# Side-chain swaps in a minibinder against a DUF1801 domain-containing protein

The starting design was a helical minibinder of 68 residues, which laid its second and third helices and their connecting loop against a DUF1801 domain-containing protein.

Target sequence: MTNNATTANAYYASLPEERRDALITIRERIAHIWPEIKEDMLYHMPTFHLNGRPLCAIASQKHFMALYVMPYDLLDAFKNDLKVQDHGRSCIRFKRLDAAMLGLLDRIVRFTGAQQDESTITEVKDPIRHSSKRVLSA

Starting design: EEFSEEVIKEIEKILKEFGVSPEVIREILDDVDDINSIRFVMYNYREKLNFSEEDVEEALKRIEKLLQ

Predicted starting complex, target first:
């Protein structure tokens, strides 16, 4: 693209109105789901980090908008939801952000973050690391 | 869509030279649409490829040179 933005805000400001509004809506949803989320331009597109690790990124490309997710196989859990959706193994491509699409992206972003922090679900923030995975997952 | 067929073939050739299996090359190419998405995807696949950060950056350097 022609976008040389070095900050996420500059990236969004550079977009045509419809694309900017859609991506900002997704950004706001991500921040609502994960209030501690951090945003930067690590991959030269808005990239979201949870607990210091990249979670996902969004972009306005020439012919579509996209959500890219980590890890590479995360979307395998959404195989049925993605049967009629333009997607790769780690990205979802869409031309418009309607309520159904936003709902799908919401579920994916929730799942991605939940996969990162299983130990937080068990409320074990203490130094019992050898037990945090085997004990608390049990 | 962002890359011509010739560019896609050159990226495939580079990944093959780095030892990436045909199956993983197809997955990577299915996810990419420009150099920025390639960067994300290569880092996303780093552990599966058993690549160091240096390996990822060298592959990306080759691809970026192709795209300039």

On binder helix 3, Phe40 sat among target Tyr43, Met45, Cys56, Ala57, Tyr68, Val69 and Met70, while Asn44 hydrogen-bonded to the target backbone. On helix 2, the acidic Glu27, Asp30 and Asp31 faced the target stretch from Gly88 to Arg93. All structures and outcomes here were computed rather than measured, and real binding may differ. Each mutant was compared with the parent sequence, meaning the best design up to that point.

## Arg46Ser

In silico, Arg46Ser raised affinity for the target. Neither side chain at this helix 3 position made a lasting target contact, so the contacts did not explain the gain. The swap entered the parent sequence.

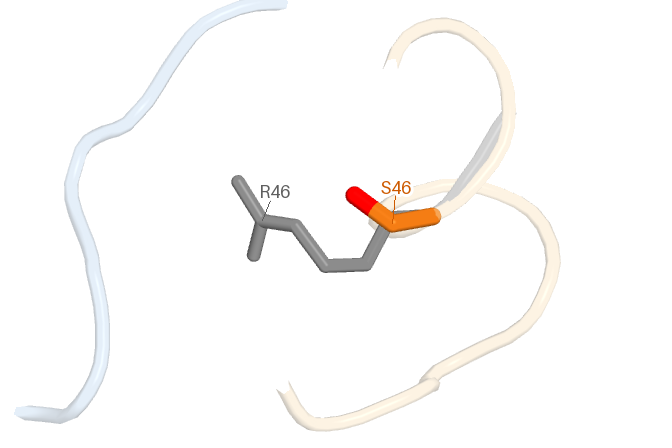
Arg46Ser is shown with the old side chain gray and the new one orange; target residues, blue in other close-ups, are too distant to appear. The close-ups each come from a single predicted structure, whose polar contacts are dashed; the text counts only contacts that most of the models share.

## Tyr45Phe and Asp55Lys

In the Tyr45Phe and Asp55Lys mutant, predicted binding was weaker than in the parent sequence. Phe45, on helix 3, kept the tyrosine's contact with target Tyr72 and added target Arg89, but binder Lys48 lost touch with Tyr72. Position 55, on helix 4, stayed clear of the target. Neither swap was kept.

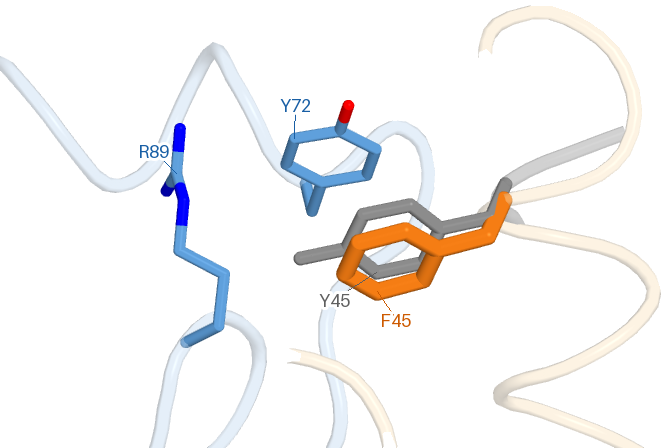
Tyr45Phe is shown with target Tyr72 and Arg89.

## Asp30Tyr

For modelled binding, Asp30Tyr was highly detrimental. The helix 2 aspartate had made a backbone hydrogen bond with target Arg93, whereas the mutant could not be placed reliably and was dropped. A bulky neutral ring may have suited this basic neighbour poorly.

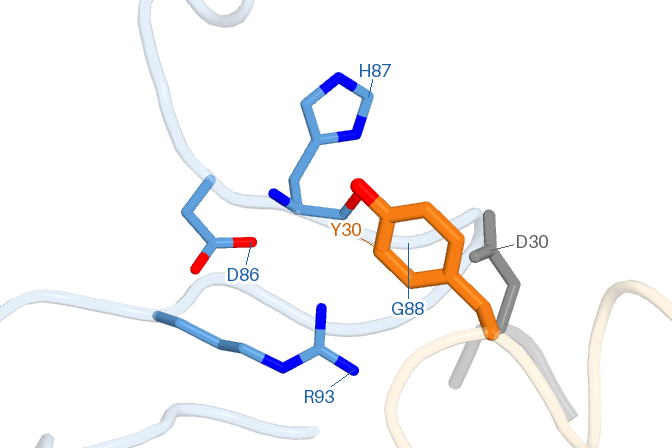
Asp30Tyr is overlaid on the earlier pose, with target Asp86, His87, Gly88 and Arg93.

## Glu1Gln and Tyr45Phe

The Glu1Gln and Tyr45Phe swaps together greatly reduced predicted affinity. At the binder's N-terminus, glutamate had grazed target His63 and Phe64, and glutamine grazed only Phe64. Phe45 again met target Tyr72 and Arg89, while binder Asp31 drew away from target Gly88. The pair was discarded.

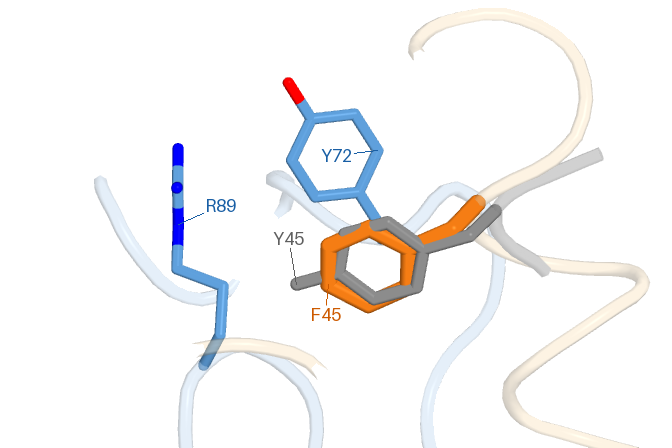
The Tyr45Phe swap appears beside target Tyr72 and Arg89.

## Tyr45Phe

Alone, Tyr45Phe appeared to leave computed affinity much lower. The ring reached target Tyr72 and Arg89 as before, but binder Lys48 lost its contact with Tyr72, and binder Asp33 its packing against target Arg93. The missing hydroxyl presumably mattered, although it had shown no hydrogen bond to the target. Tyrosine stayed.

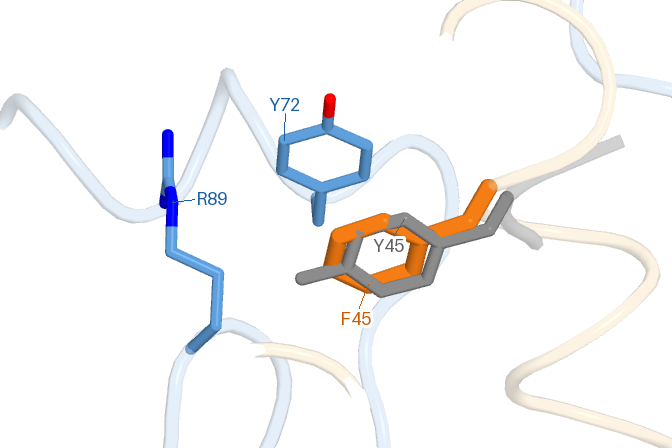
Target Tyr72 and Arg89 are drawn around Tyr45Phe.

## Glu1Gln and Asn36Pro

For this binder, Glu1Gln with Asn36Pro was predicted to help binding. Asn36 had touched target His44 and hydrogen-bonded to its backbone; proline gave up that bond but rested against both His44 and Met45. Proline often suits the start of a helix and may have steadied helix 3. Gln1 only brushed target Phe64 and Arg93, and binder Asp33 and Asp34 lost some packing. Neither swap could be credited alone, and both joined Ser46 in the parent sequence.

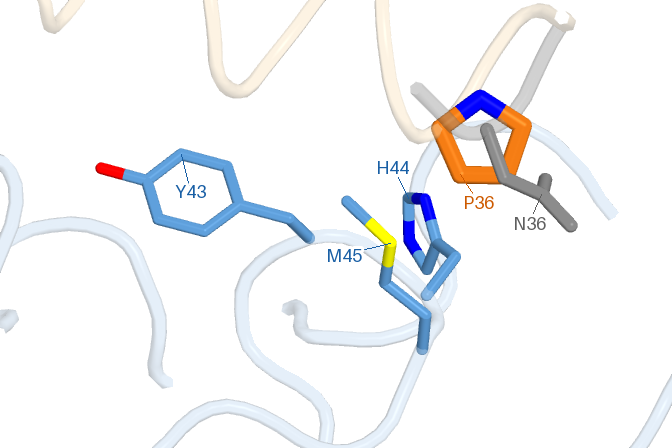
Asn36Pro is shown with target Tyr43, His44 and Met45.

## Asp30Asn

In silico, Asp30Asn sharply lowered affinity. The mutant had no dependable pose and was dropped. Asparagine is nearly the size of aspartate, so this result and the tyrosine result together suggested a need for negative charge near target Arg93.

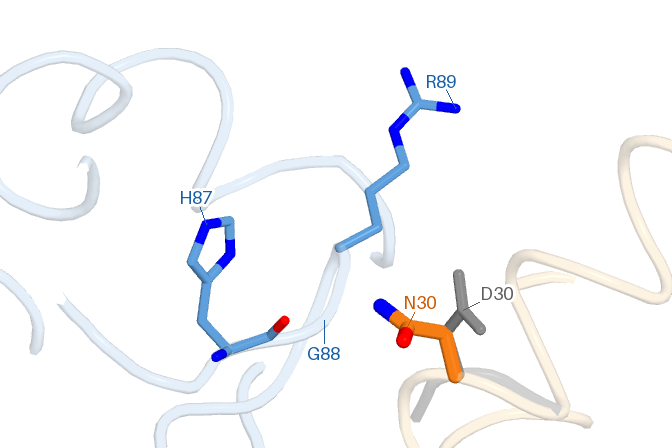
Asp30Asn is overlaid on the earlier pose, with target His87, Gly88 and Arg89.

## Tyr43Phe and Glu47Asp

With Tyr43Phe and Glu47Asp, both on helix 3, modelled binding was far weaker than in the parent sequence. Binder residue 43 still leaned on the target's own Tyr43 and now reached target Lys125 and Asp126. Residue 47, previously free, skimmed target Thr122 and Glu123. However, the binder shifted, separating its Asp31 from target Cys91 and its Pro36 from target Met45. Neither swap was kept.

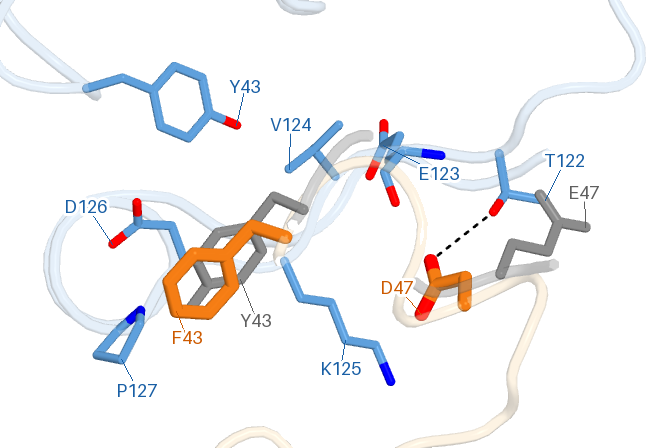
Tyr43Phe and Glu47Asp are shown with target Tyr43 and Thr122 through Pro127.

## Glu2Tyr and Tyr45Met

For predicted binding, Glu2Tyr with Tyr45Met was strongly detrimental. Glu2, in the binder's opening loop, had hydrogen-bonded to target His63 and the backbone of Lys62 and His63; tyrosine bonded to target Asp86 instead. Met45 still touched target Tyr72, but the binder moved, and its Asp33 and Asp34 lost target Gln61. The pair was rejected, with the share of each swap unresolved.

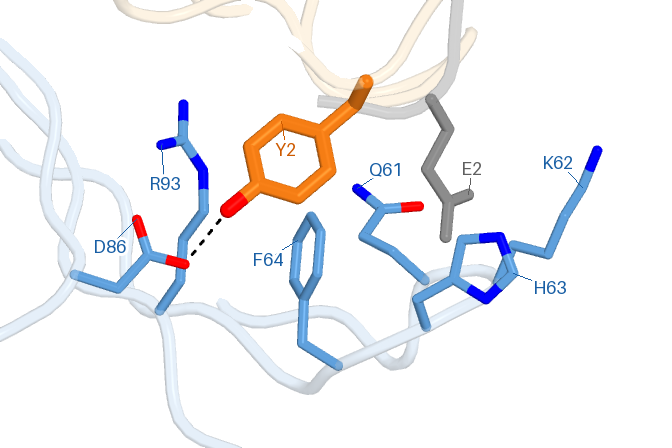
Glu2Tyr is shown with target Gln61 through Phe64, Asp86 and Arg93.

## Arg39Gln and Glu47Asp

The Arg39Gln and Glu47Asp swaps severely reduced computed affinity. On helix 3, Arg39 had lain against target Tyr43, while Glu47 had no regular partner. No trustworthy complex emerged to reveal new contacts, and the parent sequence stood.

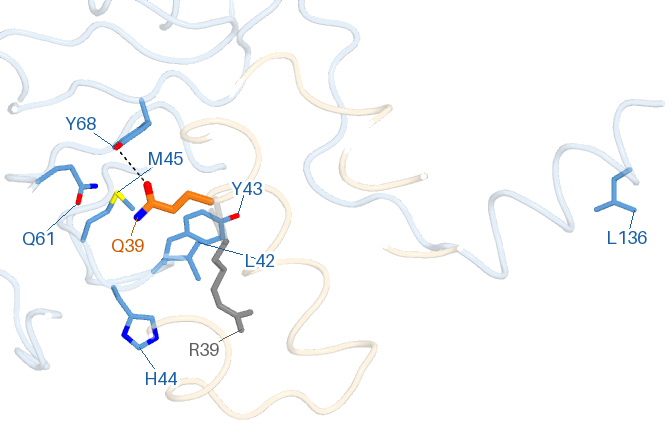
Arg39Gln is shown with target Leu42 through Met45, Gln61, Tyr68 and Leu136.

## Arg39Asn and Tyr45Ala

Arg39Asn with Tyr45Ala seemed to leave predicted affinity lower. The shorter side chains retained their respective target partners, Tyr43 and Tyr72, and Asn39 also met target Val135 and hydrogen-bonded to the Leu136 backbone. In the shifted pose, binder Glu27 and Ile28 reached target Tyr72, perhaps partly compensating for the lost bulk. The swaps were set aside.

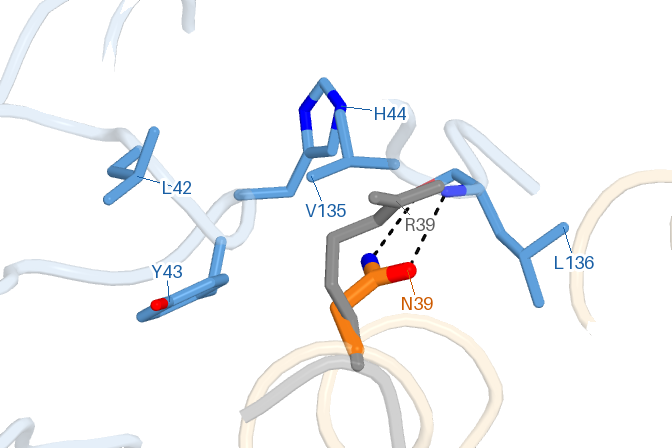
Arg39Asn is shown with target Leu42, Tyr43, His44, Val135 and Leu136.

## Asn44Ile and Glu53Lys

For this binder, Asn44Ile with Glu53Lys was expected to hinder binding greatly. Asn44 had hydrogen-bonded to the backbone of target Val69 and Tyr72, which an isoleucine side chain cannot do. That seemed the likelier cause, since Glu53 on helix 4 lay outside the interface. The mutant lacked a credible placement and was dropped.

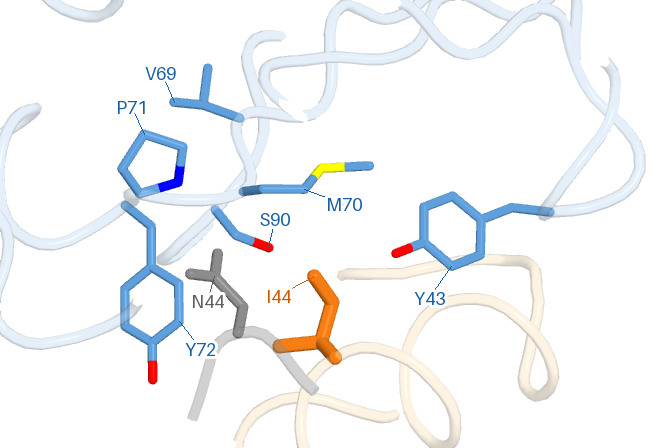
Asn44Ile is shown with target Tyr43, Val69 through Tyr72, and Ser90.

## Asp31Gln

In silico, Asp31Gln lowered affinity steeply. Asp31 had nestled against target Gly88 through Cys91, hydrogen-bonding to Ser90 and the backbone of Arg89 and Ser90. The longer, neutral glutamine probably could not reproduce this network. Its pose was uncertain, and aspartate stayed.

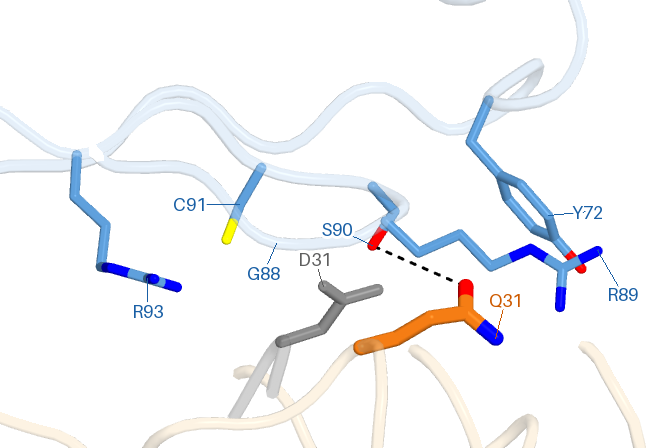
Asp31Gln is shown with target Tyr72, Gly88 through Cys91, and Arg93.

## Tyr45Glu

In the Tyr45Glu mutant, computed binding was much weaker than in the parent sequence. A carboxylate replaced the ring that had met target Tyr72, and no reliable pose remained. The swap was rejected, adding to the evidence that this position preferred the whole tyrosine side chain.

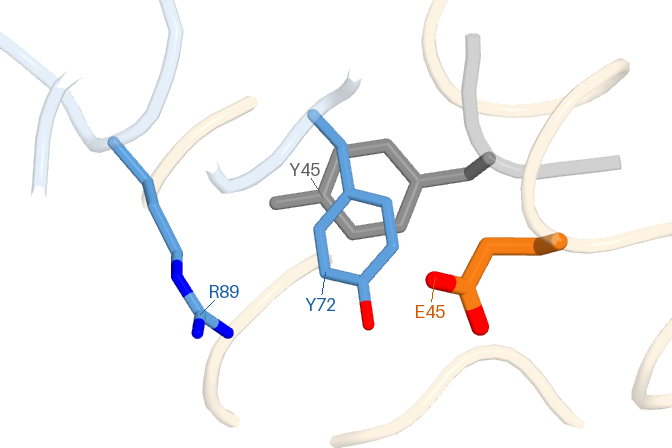
Tyr45Glu is overlaid on the earlier pose, with target Tyr72 and Arg89.

## Asp31Trp and Asn44Leu

For modelled binding, Asp31Trp with Asn44Leu was very harmful. Both original side chains had hydrogen-bonded to the target backbone, and their hydrophobic replacements probably left those groups unsatisfied. The mutant could not be positioned convincingly and was discarded.

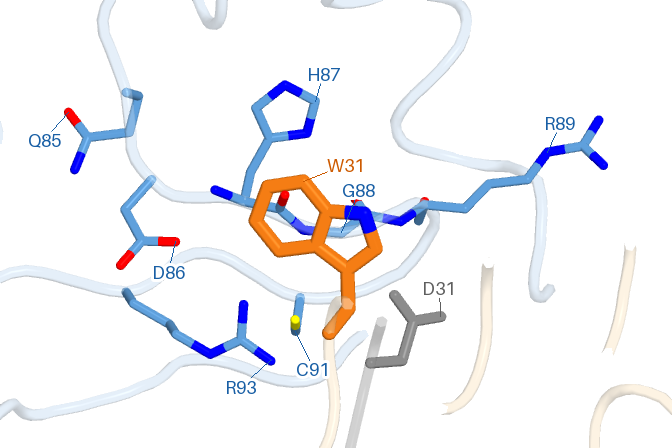
Asp31Trp is overlaid on the earlier pose, with target Gln85 through Arg89, Cys91 and Arg93.

## Pro36Glu

The Pro36Glu swap greatly reduced predicted affinity. Glutamate gained a hydrogen bond to target His44 but lost Met45. The binder also shifted, pulling its Phe40 from target Cys56 and Val69 and its Asn44 from target Pro71. The new bond apparently could not repay the lost packing, and proline stayed.

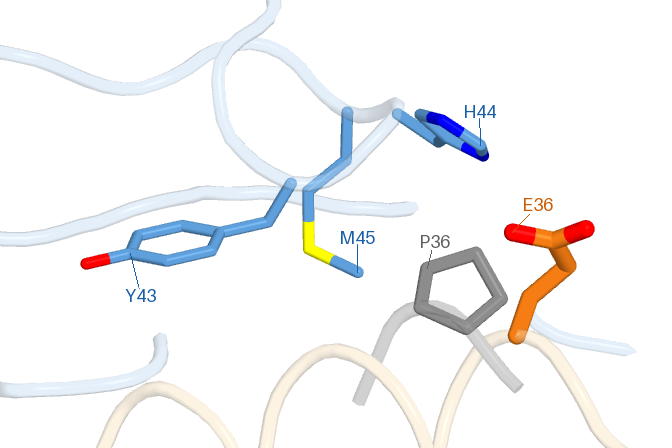
Pro36Glu is shown with target Tyr43, His44 and Met45.

## Asp34Leu

Asp34Leu appeared to leave modelled affinity far lower. In the loop before helix 3, Asp34 had hydrogen-bonded to target Gln61. Leucine's inability to make that bond may explain why no clear pose emerged. The swap was not kept.

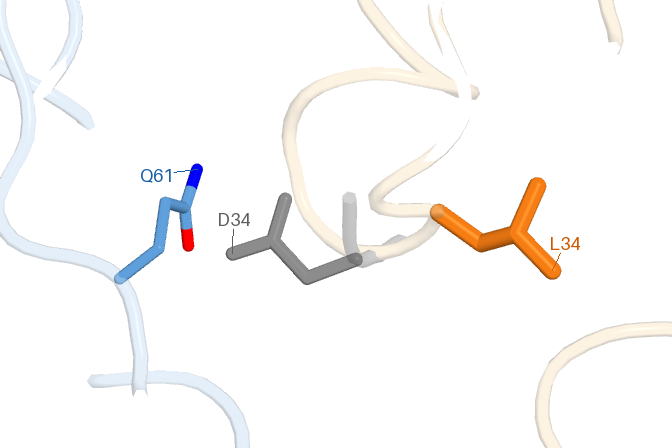
Asp34Leu is shown with target Gln61.

## Arg39Gln

For this binder, Arg39Gln alone was predicted to hinder binding severely. The complex was again unreliable, so the earlier loss had not required Glu47Asp. Arginine's flat, charged end may have suited the ring of target Tyr43 better than either amide did, and it was retained.

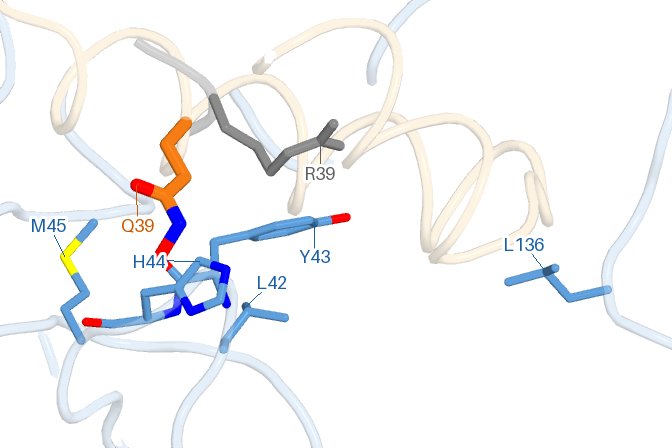
Arg39Gln is shown with target Leu42 through Met45 and Leu136.

## The resulting design

The best design carried Glu1Gln, Asn36Pro and Arg46Ser. Its interface was modelled with confidence, and its predicted binding was far better than that of the starting design.

Final design: QEFSEEVIKEIEKILKEFGVSPEVIREILDDVDDIPSIRFVMYNYSEKLNFSEEDVEEALKRIEKLLQ

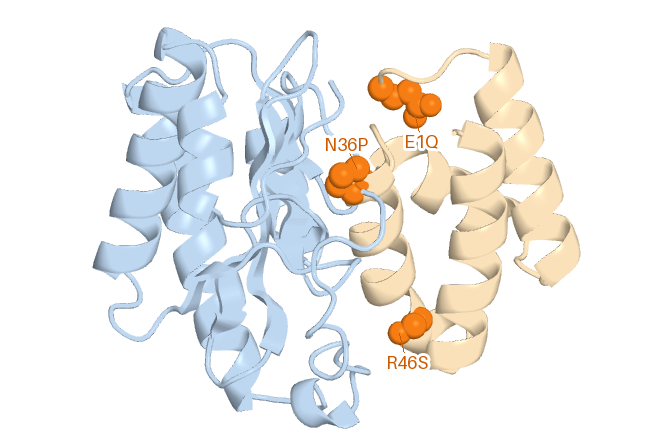
The whole final complex is shown with the target pale blue, the binder pale orange and the side chains changed from the start as orange spheres.

## What the target wanted

The predictions favored short acidic side chains at binder positions 30, 31 and 34, facing target Arg93, the loop around Ser90, and Gln61 respectively. On helix 3 they favored proline at 36 beside target His44 and Met45, arginine at 39 against target Tyr43, and tyrosine at 45 against target Tyr72. Serine was preferred to arginine at 46 without any steady contact.

Other roles were less certain. Binder Phe40 filled a largely hydrophobic patch but was never varied. Binder Glu2 and Asn44, which hydrogen-bonded to the target backbone, and binder Tyr43 were changed only alongside other residues.

The predictions argued against neutralizing or enlarging those aspartates, putting hydrophobic groups in place of their hydrogen bonds, or trimming even the hydroxyl from Tyr45. They also favored holding the existing pose, since every mutant that shifted it lost predicted affinity despite making new contacts.